# Tuning a nanobody against a LuxR-type protein

The target is an HTH luxR-type domain-containing protein from Hafnia paralvei, and the binder is a nanobody.

Target sequence: MKKTTNLSYALSICAIEHKLSATELKIISFIANGVSLTEVSRITQRSIKTLSTHKRSAYVKIGVESDVGFIHYLYAINFILNEESPST

Starting design: QVQLVESGGGLVQPRGSLRLSCAASGFTNSIIRVSWYRQAPGKEREMVSTIGFVPNKTNYSDSVKGRFTISRDNAKNTVYLHMNSLKPEDTAVYYCNARARYEEPWGQGTQVTVSS

This is the structural model for those sequences.
Amino acid sequence: MKKTTNLSYALSICAIEHKLSATELKIISFIANGVSLTEVSRITQRSIKTLSTHKRSAYVKIGVESDVGFIHYLYAINFILNEESPST
Amino acid sequence: QVQLVESGGGLVQPRGSLRLSCAASGFTNSIIRVSWYRQAPGKEREMVSTIGFVPNKTNYSDSVKGRFTISRDNAKNTVYLHMNSLKPEDTAVYYCNARARYEEPWGQGTQVTVSS
Repeated sequence: MKKTTNLSYALSICAIEHKLSATELKIISFIANGVSLTEVSRITQRSIKTLSTHKRSAYVKIGVESDVGFIHYLYAINFILNEESPST
Repeated sequence: QVQLVESGGGLVQPRGSLRLSCAASGFTNSIIRVSWYRQAPGKEREMVSTIGFVPNKTNYSDSVKGRFTISRDNAKNTVYLHMNSLKPEDTAVYYCNARARYEEPWGQGTQVTVSS
């Protein structure tokens, strides 16, 4: 019954509401899709330190303190802001 | 649809206090944030204060920090702006605004006038 949740609208609203940069949005979008910073580092050819700095900056803007906190936030606003379909 | 109605504006003396209300109706469970803005004559509309519902977080502009407090009464679907130590510079039309499902509604505004 449970379906994969589409988070793209929630991510776009998060970026608008918290004034995230394009870089910040890109990085947290990877996190939302379950991609580790190690994997993001390989994909983007950027250091983990640089990625972590951008991630922390985004989290400060959102008001969350961890990846777990961000994921809870994102699913919460997704539930509120989207019609979650239990089918299809 | 979400509708917002402001109330509580009026004429007040300097150093006085005023409480503005932003009452929400309609699909209020879709609201994730409420903000107060103000617009003084000849100026651009500016953010005054925001209360986020997810996460539960408040924010204030530097010009009002320490004097204004934003709060929320979920049972009444109402957000308040408690304004203390008012100054003539606080004179403006105050608007509430929300982020809700598929919309960002605004109220019609309430006039606050701080006379010398």

Residues are numbered sequentially along each chain. All structures and changes in binding here come from computation, not experiment.

The nanobody starts with all three binding loops on the target. In CDR1, I32 rests against target I77, I80 and L81. In CDR2, V54 meets target I77, and P55 meets target G63 and Y73. In CDR3, R101 lies against target L81 and N82, and Y102 against target Y9. Binder R33 and R99 both form salt bridges with target E17.

## 1. Positions 29 and 101

Binder N29 grazes target I80, while R101 contacts target L81 and N82. Would N to R at position 29, with R to K at position 101, be a step backward?

Prediction: No, more like standing still. R29 forms a salt bridge with target E83, and K101 adds a hydrogen bond to that residue's backbone. These contacts bring no clear benefit, so the starting design stays.

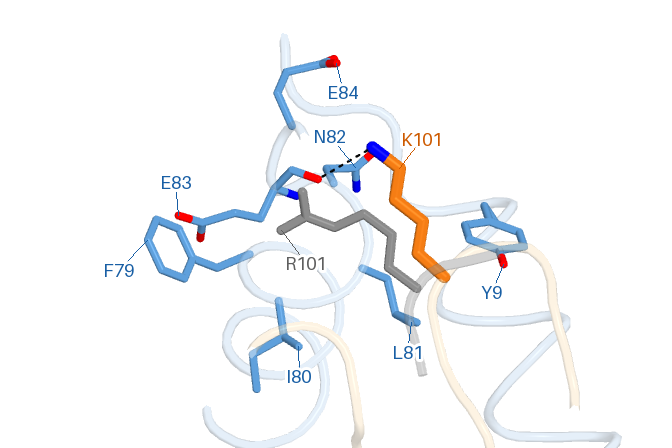
R to K at position 101 near target L81, N82 and E83, with the old side chain gray, the new one orange and target residues blue. Here and below, any dashes link polar atoms that lie close in one sampled model; only those that persist from model to model count as bonds in the text.

## 2. Position 54

Binder V54 leans on target I77. How does V to L at position 54 change affinity?

Prediction: It probably lowers it sharply. No reliable binding pose emerges. Leucine branches farther from the backbone than valine, which may fit this helical surface poorly.

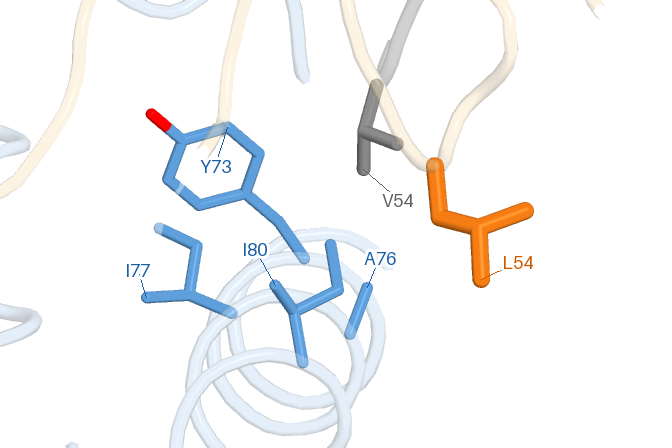
V to L at position 54, beside target Y73, A76, I77 and I80.

## 3. Positions 100 and 102

Binder A100 brushes target L81, and Y102 rests on target Y9. Does A to M at position 100, with Y to K at position 102, make a stronger binder?

Prediction: No, a much weaker one. Its placement becomes uncertain. Crowding by methionine or loss of the aromatic contact could be responsible.

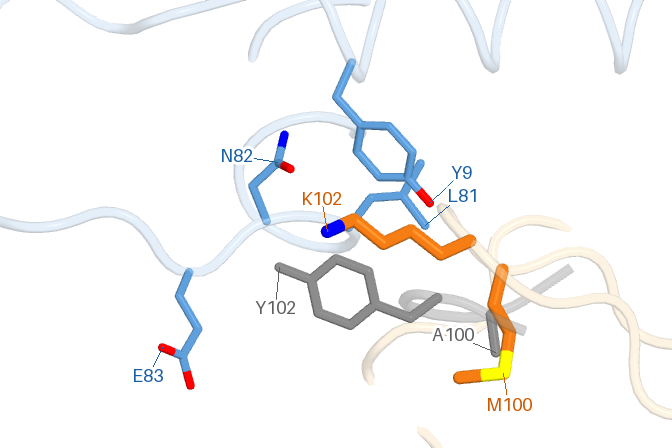
A to M at position 100 and Y to K at position 102, overlaid on the earlier pose near target Y9 and L81.

## 4. Position 57

Binder K57 skims target V60 through G63. Would K to T at position 57 set the binder back?

Prediction: Yes, binding worsens greatly. The variant has no convincing pose. Such light contacts hardly explain the loss, though lysine's reach or charge may matter.

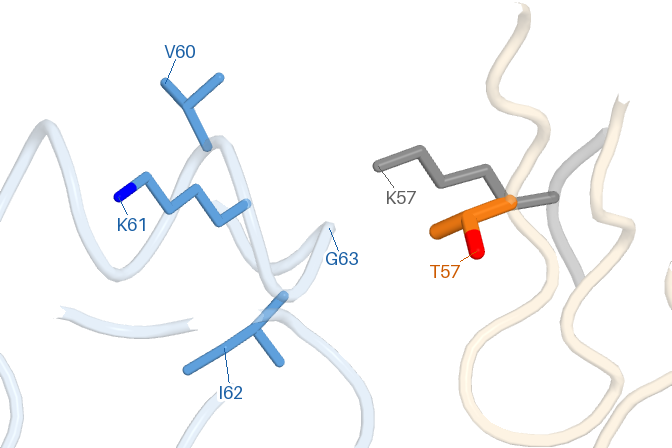
K to T at position 57, near target V60 through G63.

## 5. Position 52

Binder G52 has no consistent contact with the target. What does G to H at position 52 do to affinity?

Prediction: It probably raises it substantially, making this the best design so far. H52 settles against target H18. Nearby, V54 gains contact with target Y73, P55 reaches target I62, and K57 hydrogen-bonds to that isoleucine's backbone. The new ring plausibly fills a gap and helps seat all of CDR2.

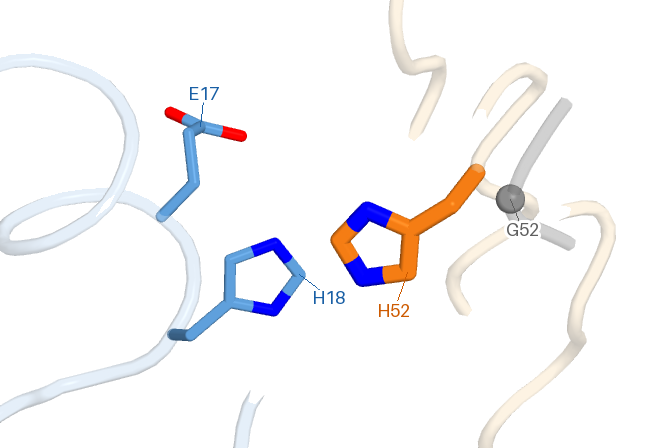
G to H at position 52, with target E17 and H18.

## 6. Positions 32 and 99

With H52 carried forward, binder I32 touches target I80 and L81, while R99 contacts target I13 and E17. Is binding stronger with I to W at position 32 and R to Y at position 99?

Prediction: No, it is far weaker. No dependable pose is found. Tryptophan may be too bulky, and tyrosine cannot form a salt bridge; either could account for the loss.

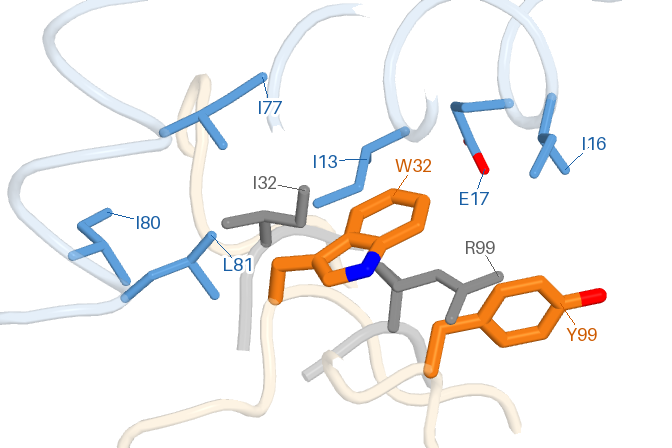
I to W at position 32 and R to Y at position 99, near target I13, E17, I80 and L81.

## 7. Position 27

Binder F27 only just reaches target E84. Would F to Y at position 27 cost the binder ground?

Prediction: No, it stays about level. Y27 hydrogen-bonds to the backbone of target E84 and touches target S85 and P86. That stretch may be too flexible to reward such contacts, and F27 stays.

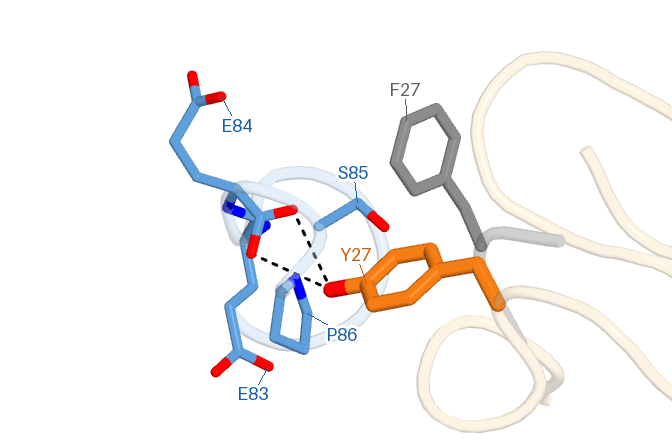
F to Y at position 27, alongside target E83 through P86.

## 8. Positions 29 and 54

Binder N29 brushes target I80 and E83, while V54 contacts target Y73 and I77. How does affinity respond to N to F at position 29 and V to I at position 54?

Prediction: Probably very little, and neither is kept. F29 meets target P86, and I54 adds target A76 to valine's contacts. Isoleucine branches close to the backbone, like valine, which may explain why it is tolerated, although leucine was tried without H52.

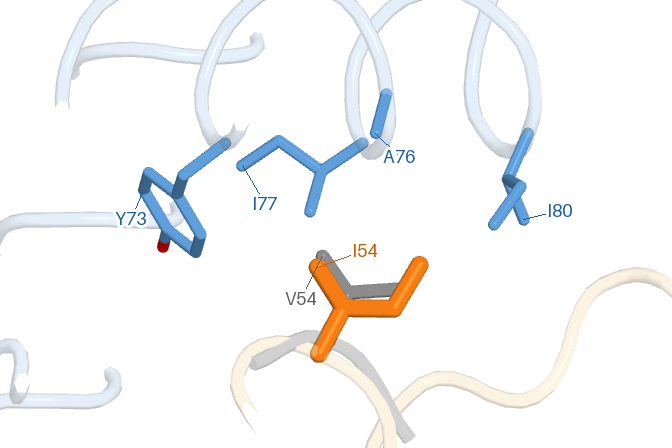
V to I at position 54, with target Y73, A76 and I77.

## 9. Position 27

Binder F27 has only a glancing contact with target E84. Does F to N at position 27 give a stronger binder?

Prediction: No, it binds about as well. N27 touches target S85 but is not adopted. An aromatic ring seems optional here.

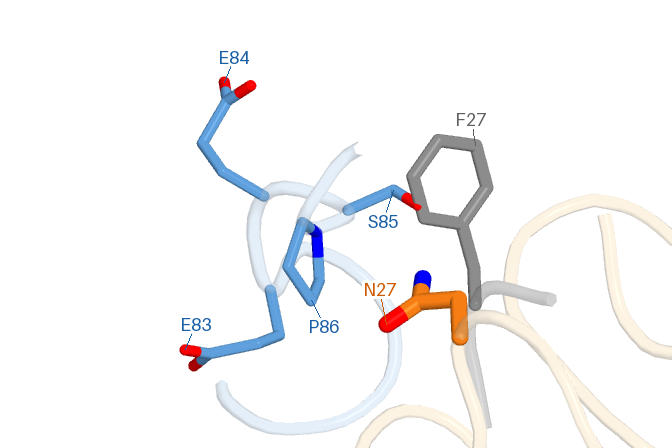
F to N at position 27, near target E84 and S85.

## 10. Position 33

Binder R33 forms a salt bridge with target E17. Would R to G at position 33 be a step backward?

Prediction: Yes, a large one. The nanobody can no longer be placed with confidence, plausibly because glycine offers nothing to pair with the glutamate.

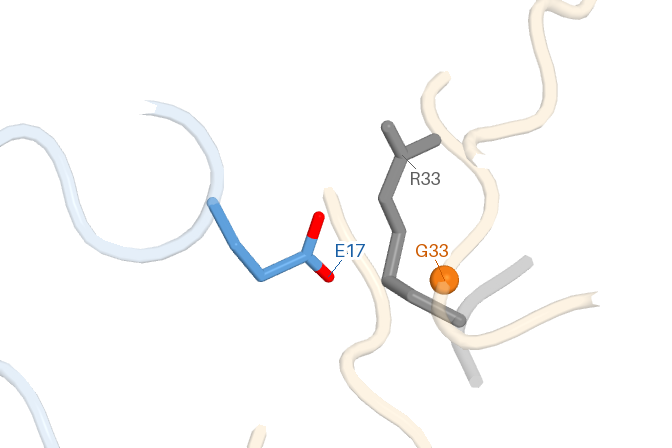
R to G at position 33, with target E17.

## 11. Position 99

Binder R99 lies against target I13 and pairs its charge with target E17. How does R to Q at position 99 affect affinity?

Prediction: It probably falls steeply. Q99 still touches both residues, but the salt bridge is gone. This suggests that the positive charge matters and contact alone is insufficient.

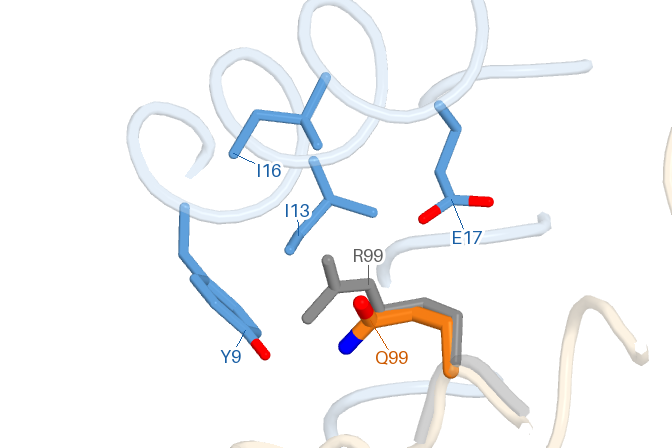
R to Q at position 99, beside target I13 and E17.

## 12. Position 30

Binder S30 lightly touches target I80 and L81. Does S to A at position 30 strengthen binding?

Prediction: No, binding is much the same. A30 makes equally faint contacts, so serine's hydroxyl appears to contribute little. The mutation is not kept.

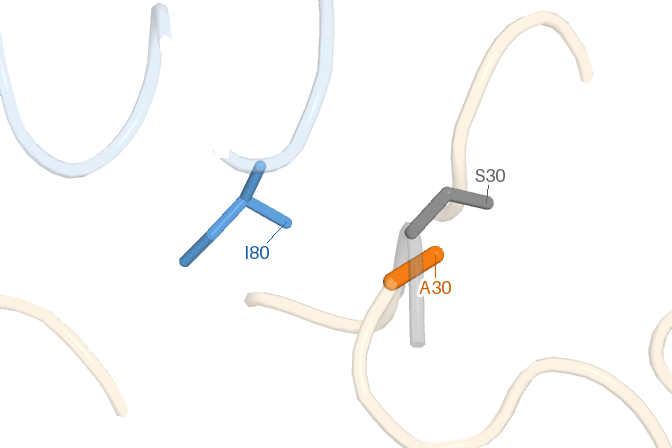
S to A at position 30, near target I80.

## 13. Position 99

Binder R99 reaches target I13 and makes its salt bridge with target E17. Would R to V at position 99 be a setback?

Prediction: Yes, binding worsens severely. No trustworthy pose remains. Valine might suit an isoleucine neighbor, but it presumably lacks the length and charge to engage the glutamate.

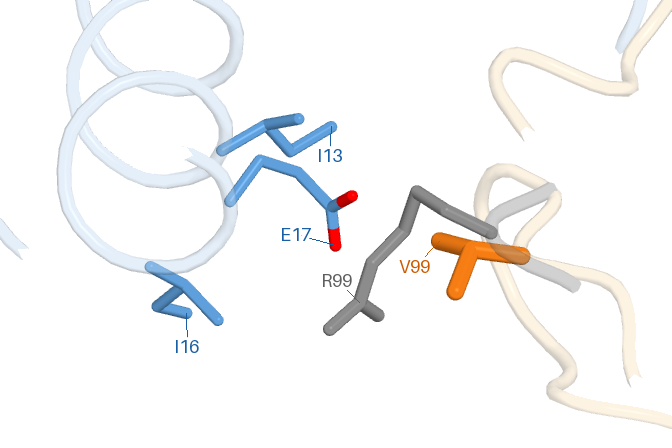
R to V at position 99, with target I13, I16 and E17.

## 14. Positions 33 and 102

Binder R33 pairs with target E17, while Y102 rests on target Y9 and hydrogen-bonds to it through its own backbone. How do R to L at position 33 and Y to M at position 102 change affinity?

Prediction: They probably lower it greatly. The pose is unresolved. Losing R33 could suffice, as the glycine variant suggests, so methionine's role is unclear.

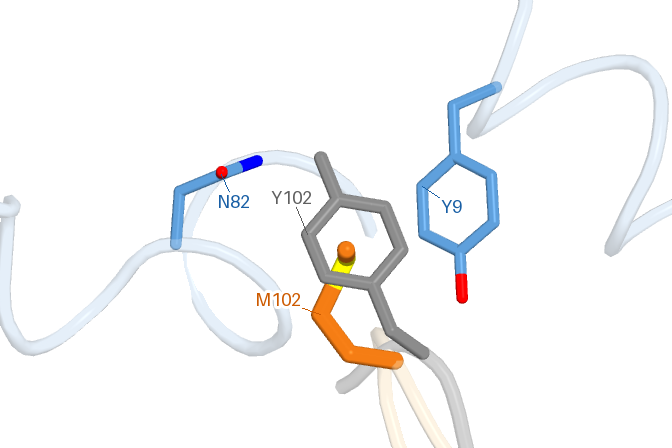
Y to M at position 102, overlaid on the earlier pose near target Y9 and N82.

## 15. Positions 33 and 55

Binder R33 bridges to target E17, and P55 nestles against target I62, G63 and Y73. Is the variant with R to K at position 33 and P to L at position 55 a stronger binder?

Prediction: No, it is far weaker. It has no clear placement. Lysine keeps the charge but may miss arginine's geometry, while losing proline may loosen CDR2. The two effects cannot be separated.

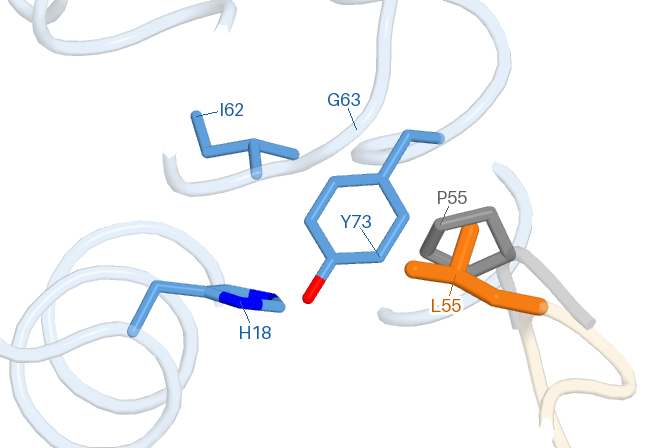
P to L at position 55, beside target I62, G63 and Y73.

## 16. Position 101

Binder R101 now leans on target L81. Would R to K at position 101, on its own, be a step backward?

Prediction: No, it holds steady. K101 contacts target L81 and N82 and hydrogen-bonds to the backbone of target E83. Either long, positive side chain seems to serve, and R101 stays.

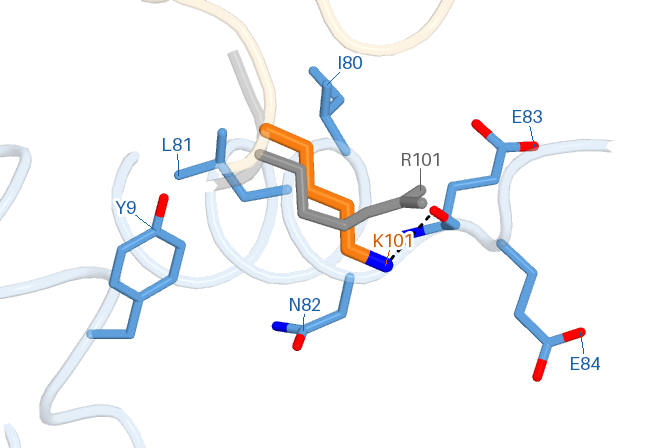
R to K at position 101, with target L81, N82 and E83.

## 17. Position 101

Binder R101 still rests against target L81. What happens to affinity with R to Y at position 101?

Prediction: It probably drops a long way. The binding pose becomes doubtful. A rigid, neutral ring may be a poor substitute for the flexibility and charge that arginine and lysine share.

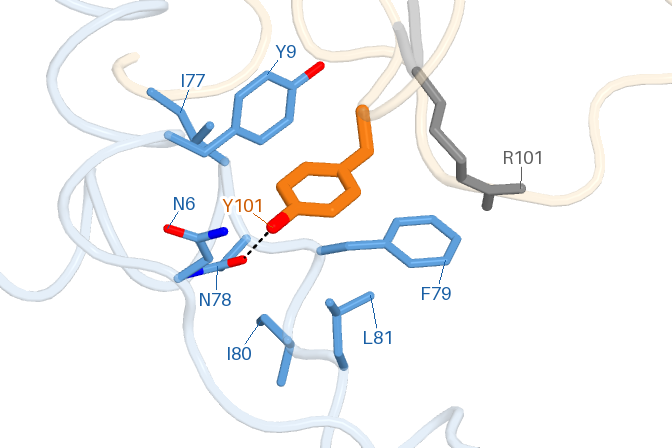
R to Y at position 101, near target Y9, I80 and L81.

## 18. Positions 57 and 99

Binder K57 hydrogen-bonds to the backbone of target K61 and I62, while R99 engages target I13 and E17. Do K to I at position 57 and R to N at position 99 make a stronger binder?

Prediction: No, a much weaker one. No credible pose is found. Both mutations remove a long, positive side chain where other replacements also fare badly, so both may contribute.

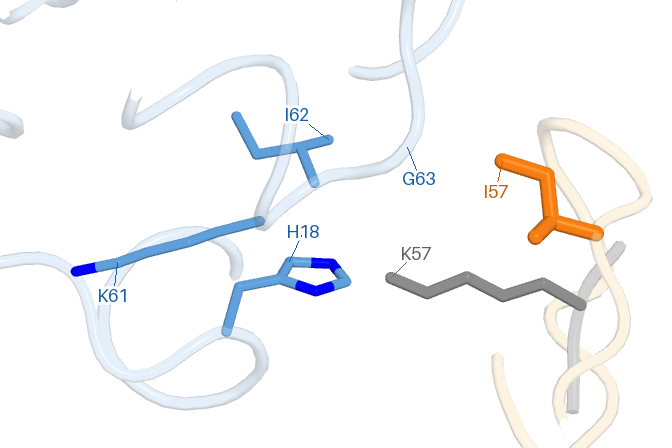
K to I at position 57, beside target K61, I62 and G63.

## 19. Positions 29 and 30

Binder N29 grazes target I80 and E83, and S30 skims target I80 and L81. Would N to R at position 29, with S to G at position 30, be a step backward?

Prediction: No, a step forward, and both are kept. R29 forms a salt bridge with target E83, while G30 remains in faint contact. The same bridge brings no clear gain in variant 1, so it cannot take sole credit. Glycine may help the loop adjust, or the presence of H52 may matter.

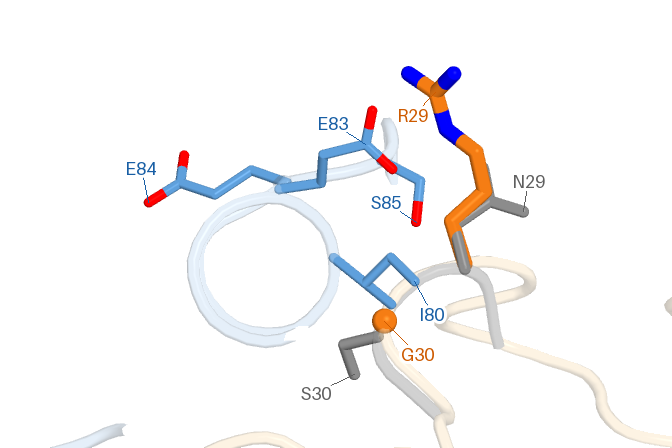
N to R at position 29 and S to G at position 30, near target I80 and E83.

## What this target wants from a binder

The best design overall is variant 19: QVQLVESGGGLVQPRGSLRLSCAASGFTRGIIRVSWYRQAPGKEREMVSTIHFVPNKTNYSDSVKGRFTISRDNAKNTVYLHMNSLKPEDTAVYYCNARARYEEPWGQGTQVTVSS

It carries N to R at position 29, S to G at position 30 and G to H at position 52. It is predicted to bind far better than the starting design, with moderate confidence in the modelled interface.

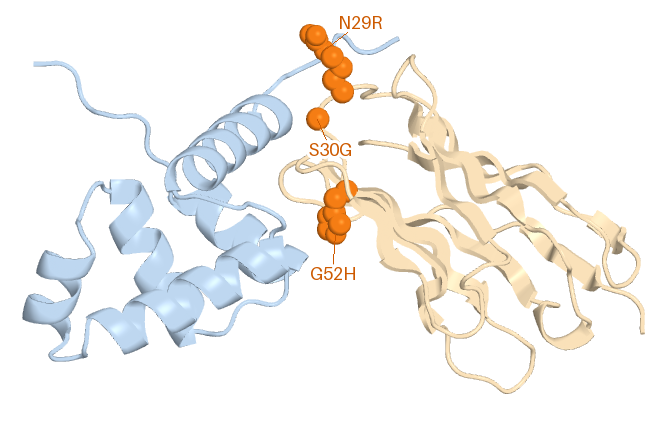
The final complex, with the target pale blue, the binder pale orange and side chains that differ from the start as orange spheres.

The predictions favor arginines at binder positions 33 and 99, both paired with target E17. In CDR2, they favor histidine at 52 against target H18, valine or isoleucine at 54 against target Y73 and I77, and lysine at 57 reaching the target backbone. Binder I32, P55 and Y102 supply largely nonpolar contacts that look worth keeping, though none is mutated alone.

Binder position 101 accepts arginine or lysine, position 27 is permissive, and R29 with G30 offers a further predicted gain. The changes to avoid are losing either arginine at target E17, shortening binder K57, and placing leucine at 54 or tyrosine at 101. Extra contacts with the target's E83 to P86 loop do not reliably improve predicted binding.